An arginine on a surface loop stood out at this site, with binder side chains from two helices gathered around it. The target was a Pseudomonas NADH:ubiquinone oxidoreductase intermediate-associated protein 30 domain-containing protein, possibly just one domain of it, and the design was a 69-residue minibinder. All structures and binding outcomes here were computed, not measured.

Target sequence: MDSKLSFSATLSLPDMNIHLLETLHGKPALATLTSFSGGFFSGRPQTVDHSNLLGMHAKAEGGVIQPLMLHFRHTAGGYTLSIKNTGEHHNKFIGKSWFDAIGVKDSGKPTSFKLVDQKNRVITLENIKAKHSPLSLMTENKKYIGGLRMRGSPYRYLAETEAHSKLTFVLSII

Starting binder: DEFVEKMTEQQVGPFPMILDKILQEGNKDKRPIVKYYLHASYDRVKDTNPYIAKLLKEIMREYFGEELN

Predicted complex (target, then binder):
Amino acid sequence: MDSKLSFSATLSLPDMNIHLLETLHGKPALATLTSFSGGFFSGRPQTVDHSNLLGMHAKAEGGVIQPLMLHFRHTAGGYTLSIKNTGEHHNKFIGKSWFDAIGVKDSGKPTSFKLVDQKNRVITLENIKAKHSPLSLMTENKKYIGGLRMRGSPYRYLAETEAHSKLTFVLSII
Amino acid sequence: DEFVEKMTEQQVGPFPMILDKILQEGNKDKRPIVKYYLHASYDRVKDTNPYIAKLLKEIMREYFGEELN
Repeated sequence: MDSKLSFSATLSLPDMNIHLLETLHGKPALATLTSFSGGFFSGRPQTVDHSNLLGMHAKAEGGVIQPLMLHFRHTAGGYTLSIKNTGEHHNKFIGKSWFDAIGVKDSGKPTSFKLVDQKNRVITLENIKAKHSPLSLMTENKKYIGGLRMRGSPYRYLAETEAHSKLTFVLSII
Repeated sequence: DEFVEKMTEQQVGPFPMILDKILQEGNKDKRPIVKYYLHASYDRVKDTNPYIAKLLKEIMREYFGEELN
């Protein structure tokens, strides 16, 4: 672990707030899905609680919210991300949770992320010279964090996606 | 690709959300295989699970402009 490269920051998009779905939409953040209820051929619509997943919500629709604050801890594999906001999820890790969706990870090895600039270079804090920096997040599978819609759900999720569908976030160092 | 096919077979046929995600990602090289699995999955559920059948029809219509019958 290299503490000189560790930092805290917010993560946003120009026109969207990024946060837990419970913060964006109220707790519980419920969705009605068929794909995971009772198996493929026996499934019917079931309501599931996605409160602990990360999502996106238009700033024009969502009002003023406290931004998602994350601690980026530098490790040999890149950065682990933990929630810095006070409350129920303080210090919990962010990772791939359910169906490639990204959210609070309750157990297991923390997910490692690499910071990737707009020239597709893997960077660290040493390369971040501005308070607000555009970048993408890459997982160890060389896949990127992007948006996901699920049929039956009103939410837009953050999830592991292919590189050409990645999002460019605005990282704002605290 | 081969990973998606393997997961689908282990889960007793193509999982609709997996197919939908692959198409959302724009994976143009995978569109033929996904279309095949939409047809195969629909044939397996059309008489037994109207919820899944409707979902498959919506995906086929949105990405391929075709009706599953």

That arginine, target Arg151, formed salt bridges with binder Asp20 on helix 2 and Glu62 on helix 4. Helix 2 also laid Met17 against target Trp98 and Phe99, and paired Lys21 with target Asp100. All mutations below were in the binder, each variant being built on and compared with the current lead.

## Variant 1

Gly13→Ala + Leu55→Asp was expected to help, and became the current lead. On helix 2, Gly13 had grazed target Phe41, whereas Ala13 rested against target Phe99. On helix 4, Asp55 only brushed target Thr34 and Arg151, though binder Glu58 now met the arginine that Leu55 had leaned on. Alanine's helix preference or extra negative charge near that arginine could have contributed.

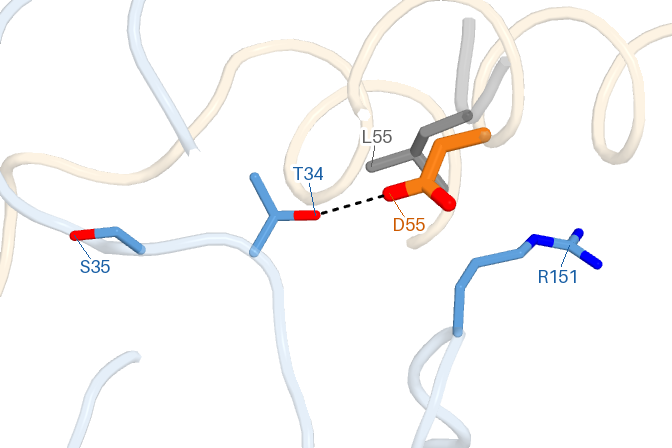
Leu55→Asp, with the old side chain gray, the new one orange, and target Thr34, Ser35 and Arg151 blue. Dashes in these pictures mark polar contacts in a single prediction; only those that persist from model to model count as bonds in the text.

## Variant 2

Gln24→Arg + Ser41→Leu was expected to hurt badly. Gln24, on helix 2, had hydrogen-bonded to the backbone of target Arg149; arginine lost that bond and put positive charge beside target Arg151. On helix 3, Leu41 gave up serine's contact with target Phe41, and the pose shifted. Charge repulsion was one plausible cost.

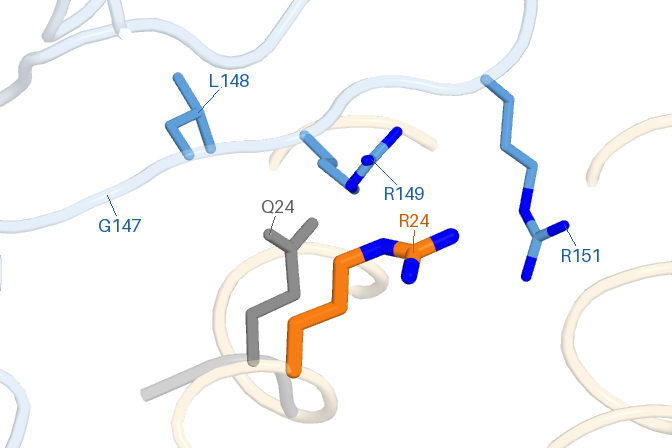
Gln24→Arg beside target Leu148, Arg149 and Arg151.

## Variant 3

With Phe3→Asp + Gln10→Glu, the design was expected to be a stronger binder, and both mutations were kept. Position 3, on helix 1, had no lasting target contact either way. On helix 2, Gln10 had skimmed target Phe99, while Glu10 met target Ser42 in a shifted pose. Several contacts elsewhere disappeared, so the interface offered no clear explanation.

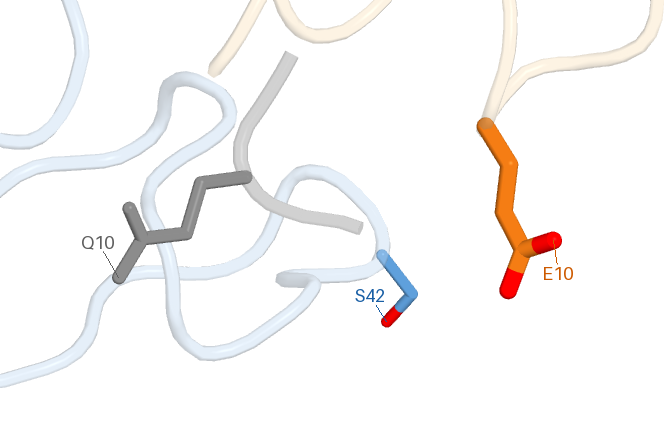
Gln10→Glu near target Ser42, with the old binder overlaid on the new pose.

## Variant 4

Pro14→Met + Pro16→Val, both on helix 2, was expected to help and was carried forward. Pro14 had touched target Phe36; Met14 instead lay against target Trp98 and Phe99. Val16 lost proline's faint contact with target Ser35, while binder Glu9 and Glu10 settled against target Phe41. Flexible, nonpolar methionine suits aromatic surfaces, and removing prolines may also have steadied the helix.

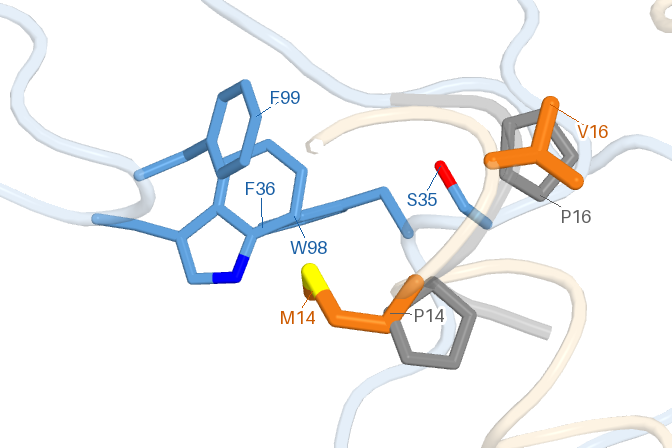
Pro14→Met + Pro16→Val with target Ser35, Phe36, Trp98 and Phe99.

## Variant 5

Ala13→Ser + Glu25→Arg was expected to give a much weaker binder. Ser13 added a hydrogen bond to the backbone of target Phe36. Further along helix 2, Arg25 traded contacts with target Glu162 and Ser165 for hydrogen bonds to target Gly147, Glu160 and Thr161. Those bonds looked favorable and did not explain the result, although binder Met14 did lose target Trp98.

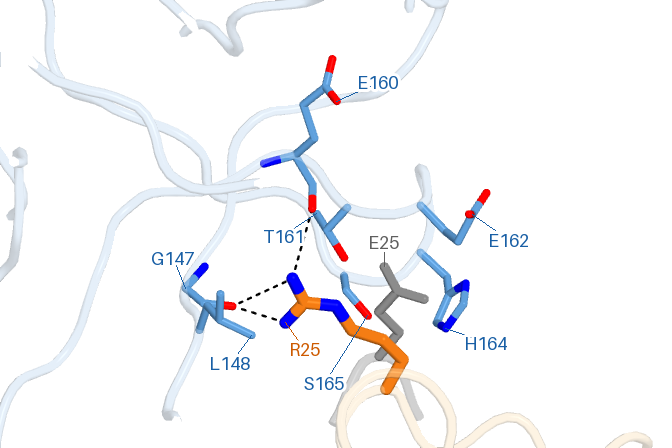
Glu25→Arg among target Gly147, Glu160, Thr161, Glu162 and Ser165.

## Variant 6

Ala13→Asn + Lys21→Leu was expected to hurt severely. The binder could not be placed reliably, leaving its new contacts unknown. In the current lead, Ala13 touched target Phe41, and Lys21 bonded to target Asp100 and the Glu160 backbone. A leucine side chain can make neither polar interaction, which may have been part of the cost.

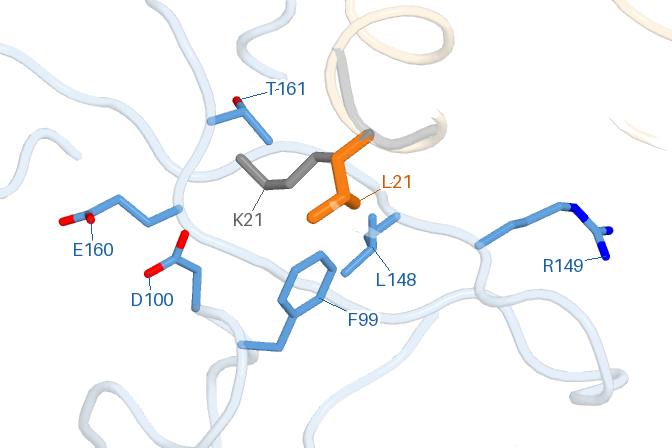
Lys21→Leu overlaid on the earlier pose, near target Phe99, Asp100, Leu148 and Glu160.

## Variant 7

Glu10→Gln + Asp55→Phe produced what was expected to be a far weaker binder. Gln10 left target Phe41 and only grazed target Ser37, and binder Glu9 lost that ring too. Phe55 lay against target Thr34, Arg151 and Gly152, but lacked the hydrogen bond Asp55 had by then formed with the threonine. The added bulk apparently did not repay these losses.

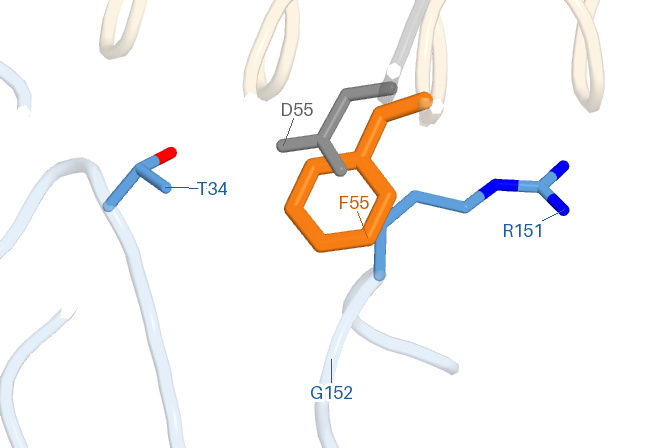
Asp55→Phe with target Thr34, Arg151 and Gly152.

## Variant 8

The pair Asp20→Asn + Ile59→Val was expected to hurt greatly. Neutral Asn20 lost the salt bridge to target Arg151 and scarcely reached it. On helix 4, Val59 still touched that arginine, as isoleucine had, but Asp55 no longer did. The missing charge seemed the likelier cause, though it was not tested alone.

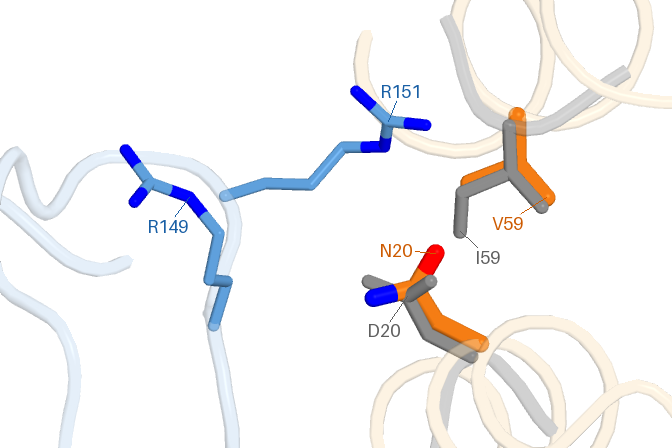
Asp20→Asn + Ile59→Val beside target Arg149 and Arg151.

## Variant 9

After Asp20→Ile + Tyr51→Gln, a much weaker binder was expected, and no dependable pose emerged. Isoleucine could not replace the salt bridge to target Arg151. Glutamine removed the helix 4 ring that had rested on target Arg44 and Pro45. Either loss might have mattered.

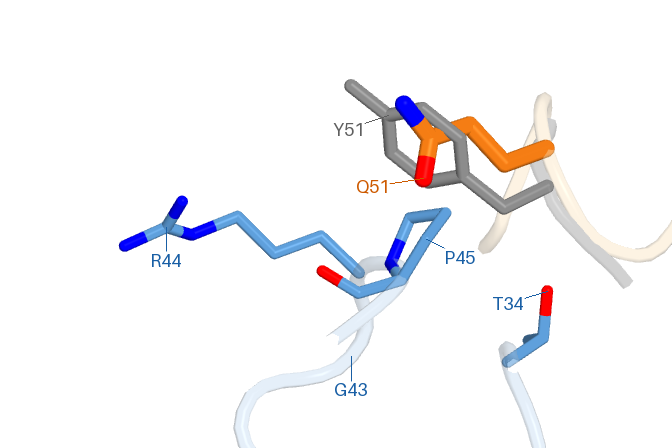
Tyr51→Gln overlaid on the earlier pose, near target Thr34, Gly43, Arg44 and Pro45.

## Variant 10

Lys21→Arg + Glu62→Asp was expected to hurt badly, despite preserving both charges. Asp62 kept the salt bridge to target Arg151. Arg21 held on to target Leu148 and the Glu160 backbone but lost Asp100 and Phe99, and binder Met14 came off target Trp98 and Phe99. Arginine's broader tip may have fitted poorly where lysine sat.

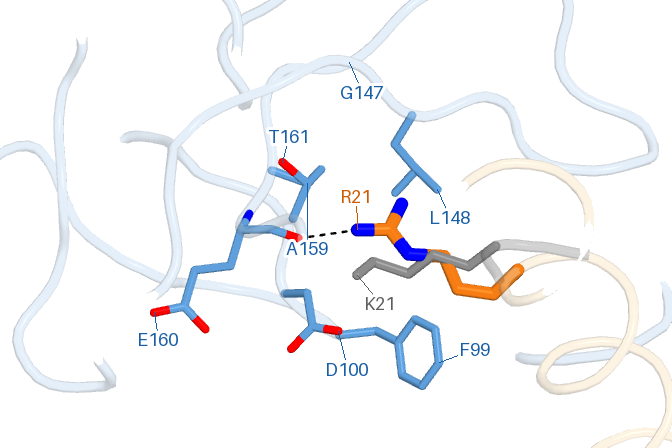
Lys21→Arg among target Phe99, Asp100, Leu148 and Glu160.

## Variant 11

The Met17→Asp + Asn49→Ser variant was expected to be a far weaker binder. Asp17 hydrogen-bonded to target Ser35 and still touched Phe99, but lost Trp98 and Met150. Binder Met14 and Ile18 also left that aromatic patch, suggesting that it tolerated a carboxylate poorly. In a binder loop, Ser49 dropped asparagine's hydrogen bond to the backbone of target Gly43.

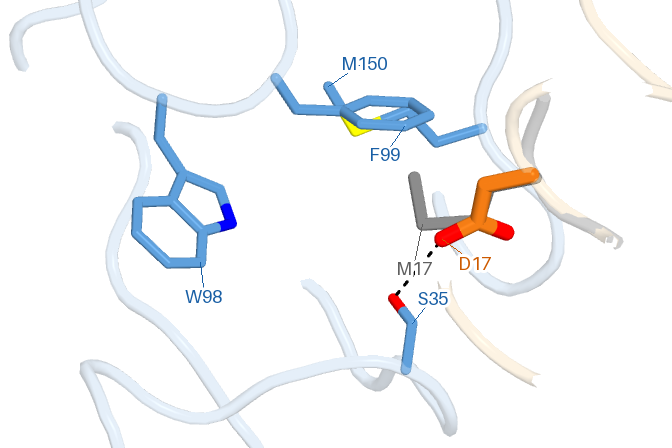
Met17→Asp with target Ser35, Trp98, Phe99 and Met150.

## Variant 12

Gln24→Val + Tyr51→Leu was expected to hurt severely, and the binder's placement was uncertain. Valine had no amide to bond with the backbone of target Arg149, and leucine lacked the flat ring that had covered target Arg44 and Pro45. Both were plausible costs.

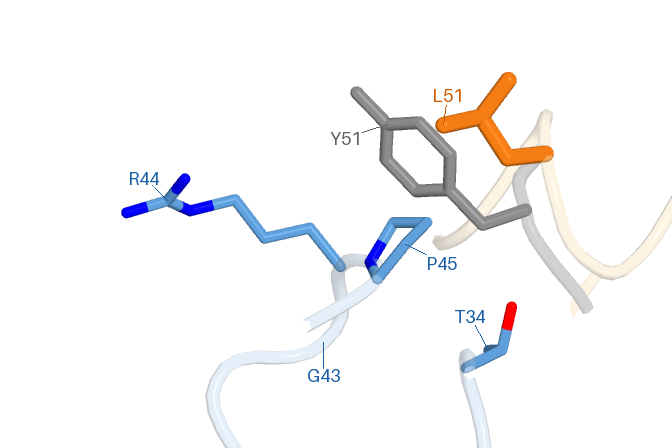
Tyr51→Leu overlaid on the earlier pose, beside target Gly43, Arg44 and Pro45.

## Variant 13

Combining Lys21→Glu + Gln24→Arg was expected to make a much weaker binder, with no trustworthy pose. In the old arrangement, Glu21 would have faced target Asp100, lysine's former partner. Arg24 would probably have approached target Arg151, as in variant 2, so repulsion was possible at both positions.

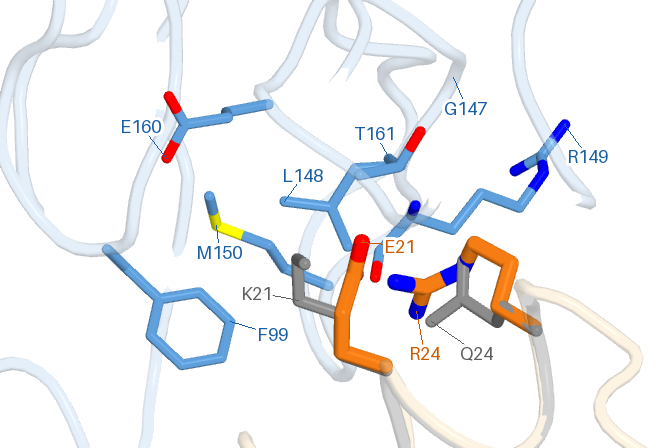
Lys21→Glu + Gln24→Arg overlaid on the earlier pose, near target Phe99, Leu148, Arg149 and Glu160.

## Variant 14

Glu10→Gln + Met14→Pro, which restored two starting residues, was expected to hurt. Gln10 stayed against target Phe41, though binder Glu9 slipped off it. Pro14 merely brushed target Ser35 where methionine had reached target Trp98 and Phe99. That was consistent with a useful role for Met14, without isolating it.

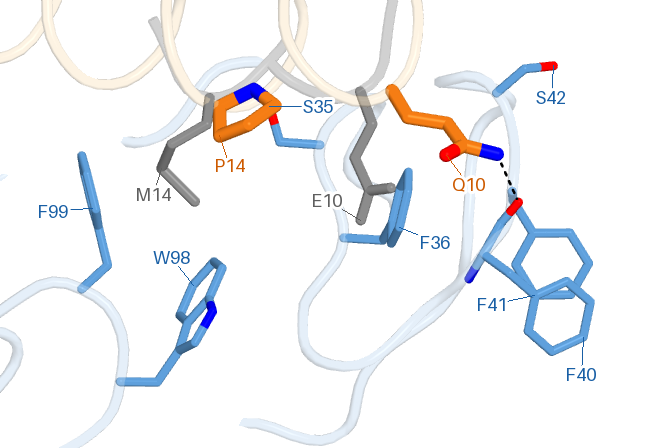
Glu10→Gln + Met14→Pro with target Ser35, Phe41, Trp98 and Phe99.

## Variant 15

Ile18→Leu + Asp20→Arg was expected to hurt greatly, and yielded no reliable pose. Ile18 had touched target Phe99, and leucine kept its nonpolar character. Reversing the charge that had paired with target Arg151 was the more drastic change, and so the likelier culprit.

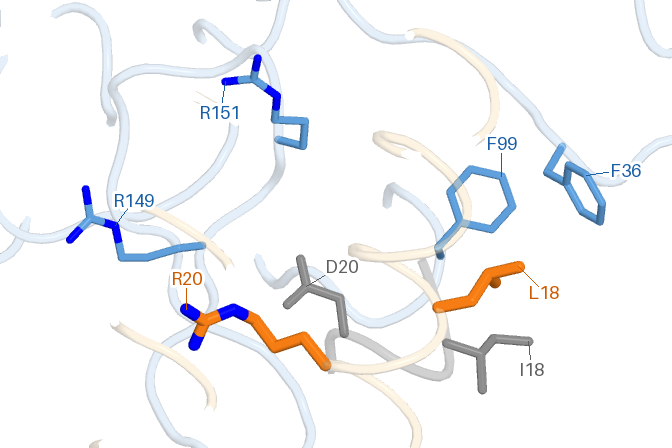
Ile18→Leu + Asp20→Arg with target Phe36, Phe99, Arg149 and Arg151.

## Variant 16

With Glu9→Phe + Glu25→Asn, a weaker binder was expected. Phe9, on helix 2, lost glutamate's contact with target Phe41 and found no steady replacement. Asn25 removed a like-charge pairing with target Glu162 and hydrogen-bonded to target Thr161 and Ser165, but lost the bond to the Glu162 backbone. These mixed changes left the cause unclear.

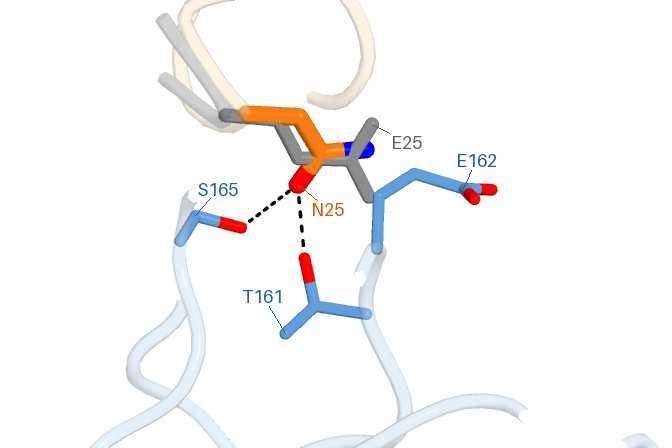
Glu25→Asn beside target Thr161, Glu162 and Ser165.

## Variant 17

Asp20→Trp + Gln24→Leu was expected to hurt badly. No pose was firm enough to interpret, but these hydrophobic side chains could not reproduce the salt bridge to target Arg151 or glutamine's bond to the target Arg149 backbone.

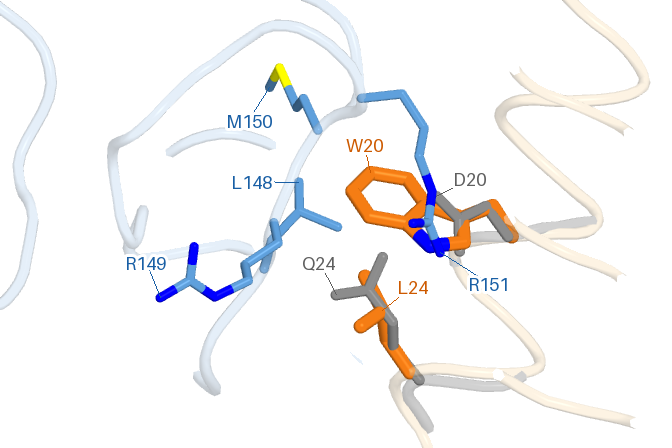
Asp20→Trp + Gln24→Leu overlaid on the earlier pose, near target Arg149, Met150 and Arg151.

## The design and the site

The best design was variant 4, carrying Phe3→Asp + Gln10→Glu + Gly13→Ala + Pro14→Met + Pro16→Val + Leu55→Asp. It was expected to be a much stronger binder than the start, and its interface was predicted with confidence.

Final binder: DEDVEKMTEEQVAMFVMILDKILQEGNKDKRPIVKYYLHASYDRVKDTNPYIAKDLKEIMREYFGEELN

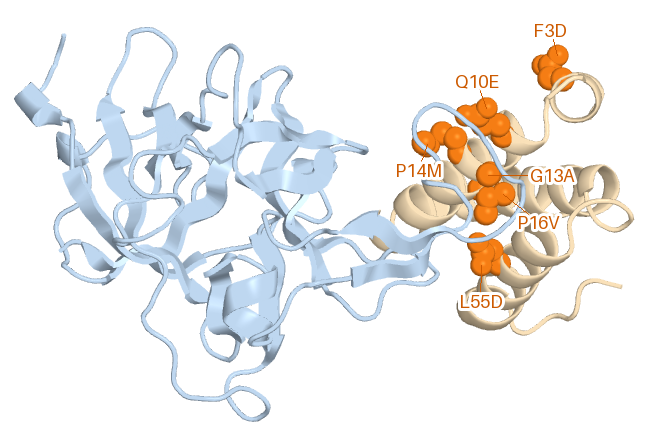
The final complex, with the target pale blue, the binder pale orange, and side chains that differ from the start as orange spheres.

The predictions favored a binder whose helix 2 carried most of the interface, though paired mutations made each position's role an inference. Glu9, Glu10 and a small Ala13 lay against target Phe41. Nonpolar Met14, Met17 and Ile18 covered the target's Trp98 and Phe99 patch. Then came specific polar partners: Asp20 for target Arg151, Lys21 for target Asp100, Gln24 for the target Arg149 backbone, and Glu25 along target Thr161 and Glu162.

On helix 4, the favored design kept an aromatic Tyr51 over target Arg44 and Pro45, with Asp55, Ile59 and Glu62 around target Arg151. The predictions argued against prolines in the middle of helix 2, a carboxylate at binder position 17, losing the acid at 20, replacing Gln24, or exchanging Lys21 even for arginine.